# Fitting a minibinder to a DUF86 protein

The starting design is a 77-residue helical minibinder that lays its third helix against the target, a DUF86 domain-containing protein from Alphaproteobacteria.

Target: MPSKASDPYRRLIDIRDNIRFAHSFVEGLTYEAFSGNLLVFYGVTRRLEIISEASRGLPAELKERHSHIQWSAIAGAGNVYRHDNVYRHDYEAVERRLIWGTIHERLPELLAVVEQELAGSSE

Starting design: MSEVKKEFLEILREFNELLGIDITDEELRESVEASTIKVIRLYIGSLFEDAEDEGLENTPEYKRIEKKFKEVLEALQ

The predicted pose of the binder on its target:
Amino acid sequence: MPSKASDPYRRLIDIRDNIRFAHSFVEGLTYEAFSGNLLVFYGVTRRLEIISEASRGLPAELKERHSHIQWSAIAGAGNVYRHDNVYRHDYEAVERRLIWGTIHERLPELLAVVEQELAGSSE
Amino acid sequence: MSEVKKEFLEILREFNELLGIDITDEELRESVEASTIKVIRLYIGSLFEDAEDEGLENTPEYKRIEKKFKEVLEALQ
Repeated sequence: MPSKASDPYRRLIDIRDNIRFAHSFVEGLTYEAFSGNLLVFYGVTRRLEIISEASRGLPAELKERHSHIQWSAIAGAGNVYRHDNVYRHDYEAVERRLIWGTIHERLPELLAVVEQELAGSSE
Repeated sequence: MSEVKKEFLEILREFNELLGIDITDEELRESVEASTIKVIRLYIGSLFEDAEDEGLENTPEYKRIEKKFKEVLEALQ
């Protein structure tokens, strides 16, 4: 039976795995190295798109338990970075800085929440 | 460009066609040349996951790419 879209547990797993993937892309990089590498940039922005989409489907009650997370910022992170401005340096520089901040400041907090929720579900 | 990077570049060209990725050939070549093998392998791995998410894993194009990637990885040993 298909249940992926309606299963909060599956969404949490998708978020967890793609945060870890995004961190693997930037592991050991300075901002300058990240900003100058197209493969890293596209790989990471695809991970953010997946994270954003999965987060939008999480139950409101779950999000209310973790109000320190800026859920609207997470939900919008993937859309801004890939659809409007990827093709130009001027626009890419602004979004690259925003992506870098999301990866290093927002995603670790989100990962902790996701792992906490997954541990509660497995019991 | 090293021979292994030329092989990875060909794999990426095939993925760009399969997934509809609009990166110019010049940009792709420059990015592969500038990247470590670790980064290239990680990126290719993410494209396999993206293709699976789109239900493309049973296409002959996906299977050909997968075979080529395994062969390149074996040659690196």

The binder's Leu42, Tyr43 and Ser46 cover a patch around target Phe21 and Phe25, flanked by salt bridges. Its second helix and nearby loops meet target Asn37, Leu38 and Leu39.

All structures and outcomes here are computed predictions, not measurements. Each design makes swaps in the reference, meaning the best binder so far, and is ranked against it.

## The aromatic patch and its borders

Problem: Binder Leu42 rests on target Phe21, Ser24 and Phe25, while binder Glu27 grazes target Leu38. What do E27S and L42K do?

Solution: The design ranks far lower. Lys42 keeps only target Ser24, and Ser27 makes little contact. A charge probably suits this greasy patch poorly.

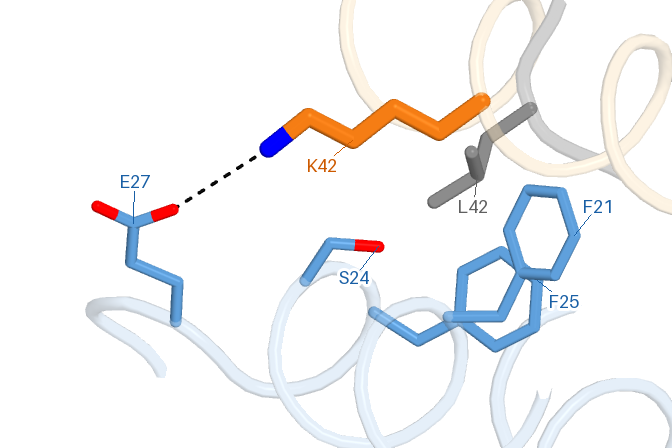
L42K beside target Phe21, Ser24 and Phe25, with the old side chain gray, the new orange and target residues blue. In every panel, a dashed line is a polar contact in that particular model; the text counts only contacts that most of the models share.

Problem: Binder Ile23 leans on target Leu38. What if I23S accompanies L42Y on the aromatic patch?

Solution: It ranks far lower. The pose shifts, binder Tyr42 retains only target Phe25, and Ser23 just brushes the surface. Added bulk or lost packing could be responsible.

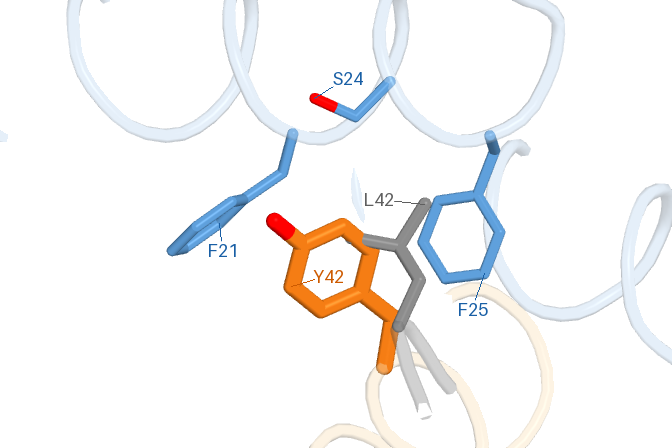
L42Y with target Phe21, Ser24 and Phe25.

Problem: Binder Ser35 hydrogen-bonds to target Asn37, and binder Ser46 touches both phenylalanines of the patch. How do S35R and S46A fare?

Solution: They rank much lower. Arg35 reaches target Leu29, Val40 and the Phe25 backbone, but binder Leu42 loses its packing, which may outweigh those gains.

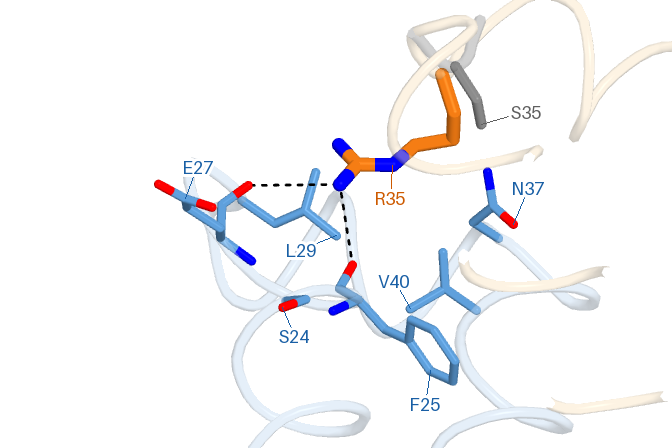
S35R near target Phe25, Leu29 and Val40, with the old binder laid onto the new pose.

Problem: Binder Asp50 forms salt bridges with target Arg46 and Arg47. What follows from D50Q plus L42Y on the patch?

Solution: The ranking falls steeply. Neutral Gln50 forms neither bridge, and binder Tyr42 misses target Phe21. Either loss could matter.

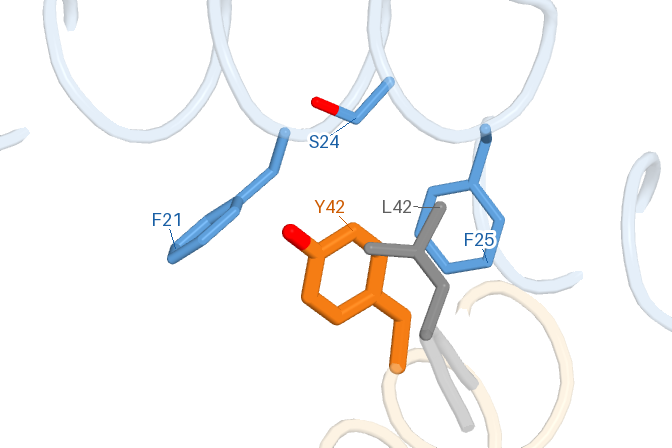
L42Y beside target Phe21, Ser24 and Phe25.

## The rim of the interface

Problem: Binder Glu27 skims target Leu38, and binder Val39 skims target Leu39 and Val40. What about E27Y with V39P?

Solution: This pair ranks far lower. Tyr27 gains target Tyr87, Arg88 and His89, and Pro39 meets target Val40, but proline may distort the binder's third helix.

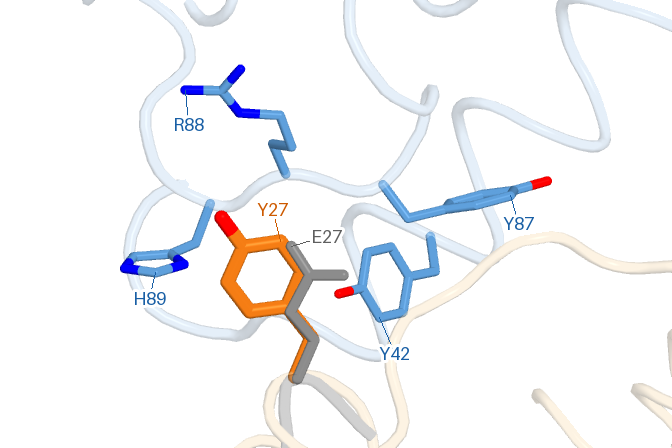
E27Y near target Tyr87, Arg88 and His89, with the old binder laid onto the new pose.

Problem: V39N changes that same lightly engaged valine, and D50W replaces the partner of the target arginines. Where does this design land?

Solution: It ranks lower. In a shifted pose, Asn39 hydrogen-bonds to the target's Phe25 backbone and Trp50 lies on target Val86, apparently too little to repay the lost salt bridges.

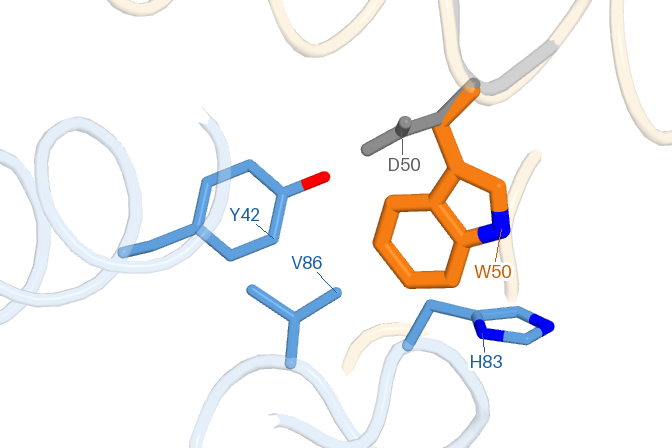
D50W near target His83 and Val86, with the old binder laid onto the new pose.

Problem: Binder Lys38 pairs with target Glu27, and binder Glu49 rests on target Phe21. What do K38Y and E49Q change?

Solution: The rank is about level, so the reference stays. Tyr38 gives up the salt bridge, while Gln49 hydrogen-bonds to target Asn18. The old contacts may be dispensable, or the changes may cancel.

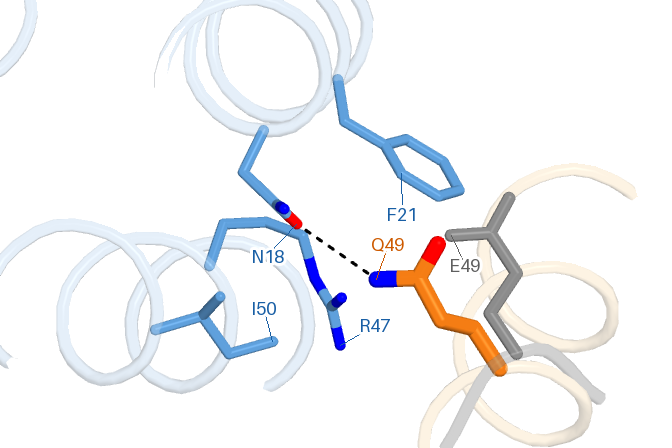
E49Q with target Asn18 and Phe21.

## Around target Asn37 and Leu39

Problem: Binder Glu27 brushes target Leu38, and binder Ser35 bonds to target Asn37. How does E27F with S35Y rank?

Solution: Far lower. The binder cannot be placed reliably, so contacts offer no explanation.

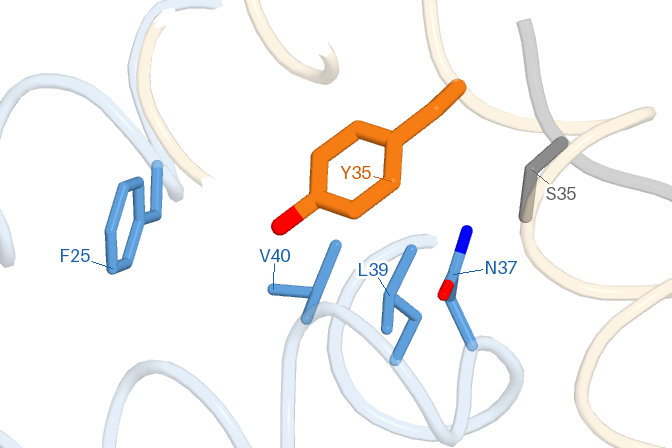
S35Y with target Asn37, Leu39 and Val40.

Problem: Binder Ser31 sits against target Leu39. What if S31L joins S35K, which replaces the partner of target Asn37?

Solution: The design ranks much lower. Its pose is uncertain, leaving crowding by the longer side chains as only a guess.

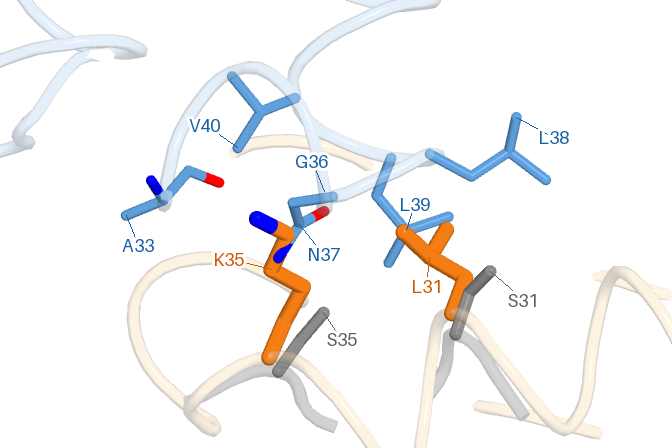
S31L and S35K near target Asn37 and Leu39, with the variant laid onto the earlier pose.

Problem: S31F and E49F replace residues touching target Leu39 and Phe21, respectively. What results?

Solution: A far lower rank. Both rings find contacts, but binder Leu42 leaves the target phenylalanines and binder Ser35 loses its hydrogen bond. The rings may disturb how the binder sits.

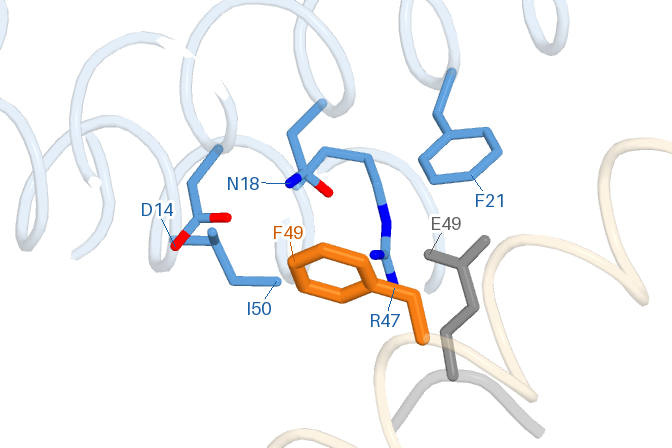
E49F among target Asp14, Asn18, Phe21 and Ile50.

Problem: Binder Glu27 and Leu28 only graze target Leu38 and Leu39, respectively. How do E27W and L28V do?

Solution: They rank far lower. Trp27 spreads over target Leu38, Leu39, Tyr42 and His89, while Val28 has no lasting contact. These contacts do not explain the drop.

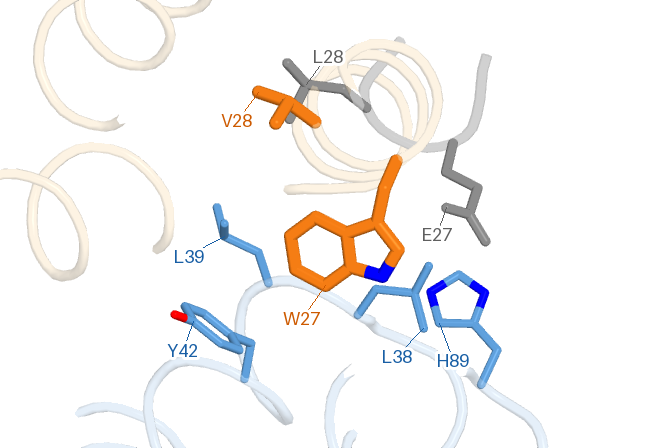
E27W and L28V with target Leu38, Leu39, Tyr42 and His89.

## The third helix and neighbouring loops

Problem: Binder Gly45 scarcely reaches target Phe21, which binder Leu42 covers. What happens with L42Y and G45I?

Solution: The design ranks far lower. Binder Tyr42 keeps leucine's partners, but Ile45 finds no steady contact, and binder Ser46 and Glu49 lose target Phe21. Bulk may prop the helix away.

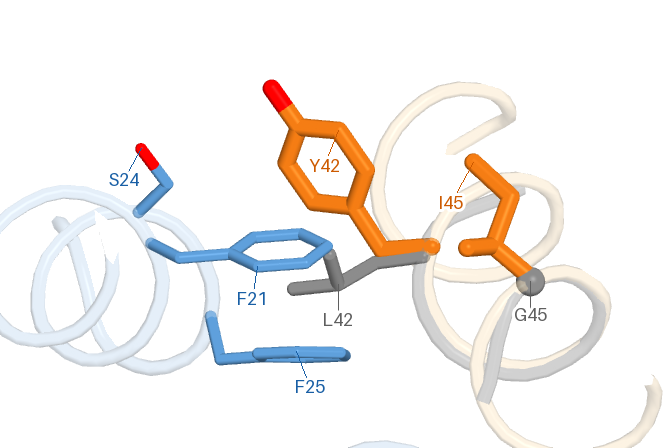
L42Y and G45I near target Phe21, Ser24 and Phe25, with the old binder laid onto the new pose.

Problem: Binder Ile23 touches target Leu38, and binder Leu42 spans the aromatic patch. What about I23L with L42A?

Solution: This design ranks higher and becomes the reference. Ala42 touches only target Phe25 and Leu23 makes slight contact, but binder Glu27 settles on target Leu38 and binder Ser31 bonds to the target's Leu39 backbone. Alanine may allow closer seating, though neither swap is tested alone.

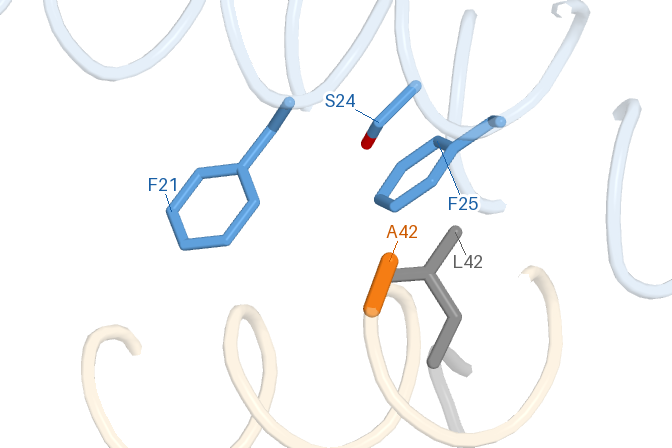
L42A with target Phe21, Ser24 and Phe25.

Problem: Binder Ser35 bonds to target Asn37, and binder Tyr43 contacts target Phe25, Leu39, Tyr42 and Gly43. How do S35L and Y43I fare?

Solution: They rank higher, and both join the reference. Leu35 lies against target Asn37 and Val40, and Ile43 against target Phe25, Leu39 and Val40. Binder Leu12 and Leu23 also reach target Leu39, suggesting a snugger hydrophobic enclosure.

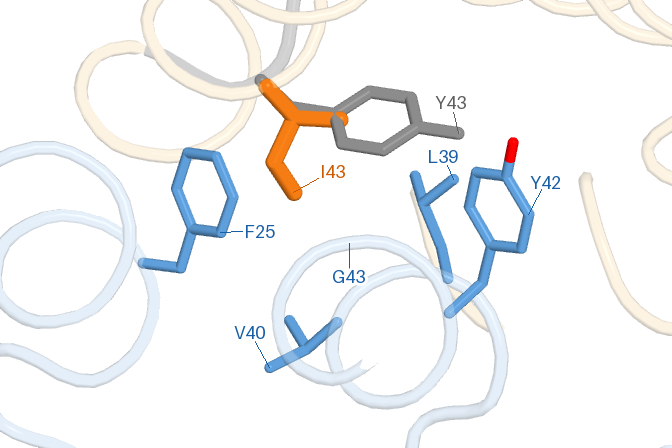
Y43I with target Phe25, Leu39 and Val40.

Problem: Binder Leu23 now covers target Leu38 and Leu39, and binder Ser46 meets target Phe21, Phe25 and Arg47. What do L23F and S46R do?

Solution: The rank drops sharply. Phe23 adds target Tyr42, and binder Arg46 keeps serine's partners. A large cation beside target Arg47 is plausibly unfavorable.

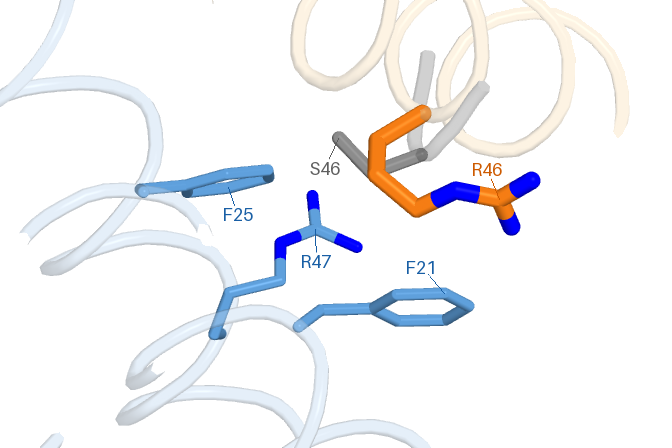
S46R with target Phe21, Phe25 and Arg47.

Problem: S46A changes that same serine, and L73Y replaces a leucine with no steady target contact. What is the outcome?

Solution: The rank hardly moves, and neither swap is kept. Ala46 still touches both target phenylalanines, while Tyr73 stays off the interface. The serine's hydroxyl seems unnecessary.

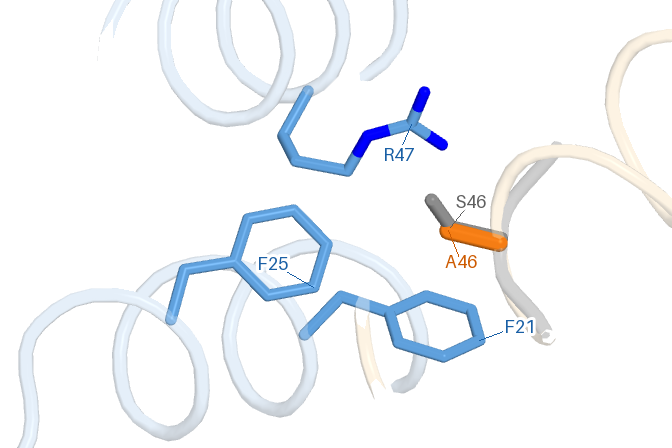
S46A with target Phe21, Phe25 and Arg47.

Problem: Binder Asp22 bonds through its backbone to target Arg88, and binder Ile43 nestles among target Phe25, Leu39 and Val40. Where do D22Y and I43W rank?

Solution: Far lower. No dependable pose emerges, so the idea that tryptophan overfills the site remains conjecture.

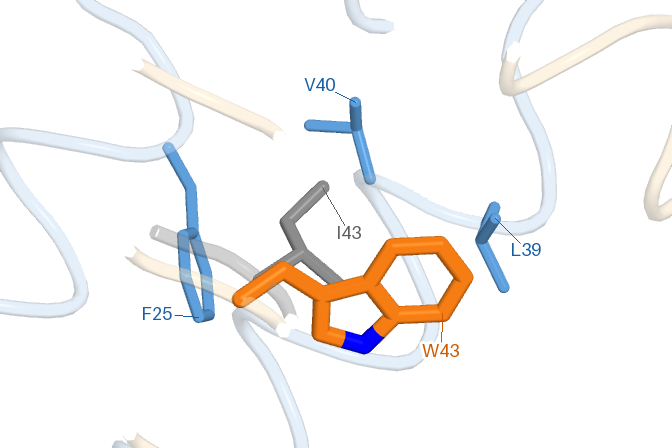
I43W with target Phe25, Leu39 and Val40.

Problem: Binder Thr24 has no regular target partner, while binder Ser46 faces the aromatic patch. What about T24Q with S46V?

Solution: The design ranks much lower. Val46 keeps the same neighbours, and one salt bridge is gained elsewhere while another is lost. Branched valine may fit this helix poorly, but the contacts are inconclusive.

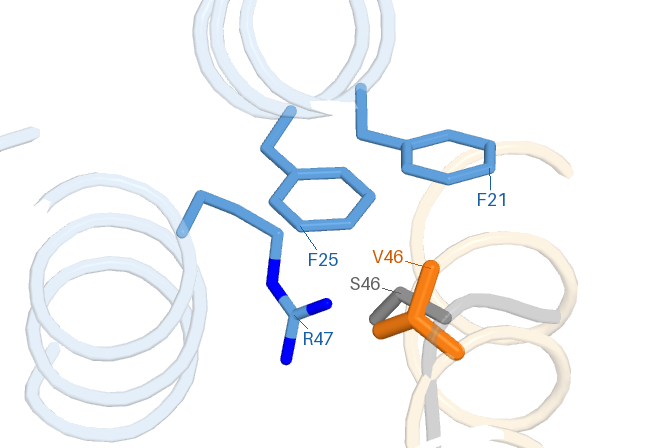
S46V with target Phe21, Phe25 and Arg47.

Problem: Binder Val32 grazes target Leu39, and binder Leu35 covers target Asn37 and Val40. How do V32I and L35F compare?

Solution: They rank far lower. Phe35 adds target Leu29, but Ile32 has no steady contact and binder Ser31 loses its backbone bond to target Asn37. Extra bulk may displace this segment.

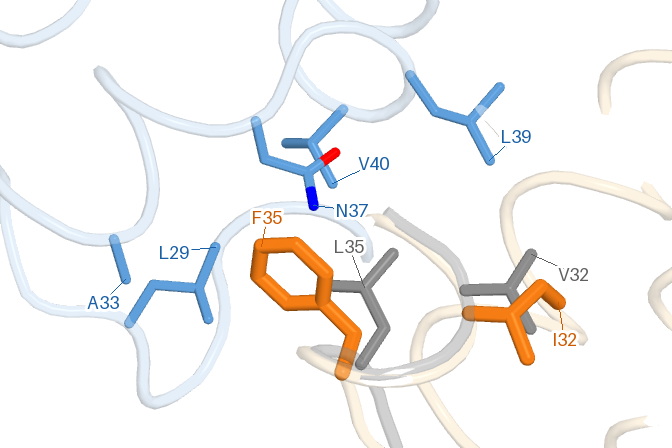
L35F and V32I with target Leu29, Asn37, Leu39 and Val40.

## The whole interface

The best design carries I23L, S35L, L42A and Y43I. It ranks far higher than the start, with a confidently predicted interface.

Final design: MSEVKKEFLEILREFNELLGIDLTDEELRESVEALTIKVIRAIIGSLFEDAEDEGLENTPEYKRIEKKFKEVLEALQ

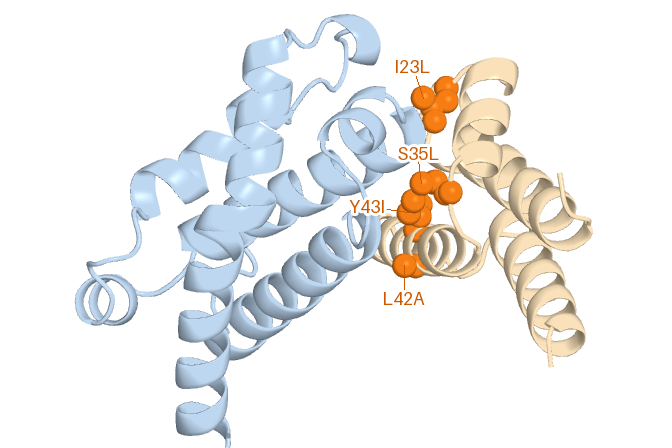
The final complex, with the target pale blue, the binder pale orange and the changed side chains as orange spheres.

The predictions favor medium aliphatic side chains at binder positions 23, 35 and 43, around target Phe25, Leu38, Leu39 and Val40. Facing the aromatic patch, they favor small binder residues: alanine at 42, and serine or alanine at 46. The favored design also keeps binder Ser31 bonding to target Asn37 and Leu39, binder Glu27 to target His89, and binder Asp50 pairing with target Arg47.

Because the swaps come in pairs, individual preferences remain inferences. In the binder, the predictions discourage lysine or tyrosine at 42, arginine or valine at 46, aromatic or positive residues at 35, bulky replacements at 27 and 31, and loss of the charge at 50. Close fit appears to suit this target better than extra bulk.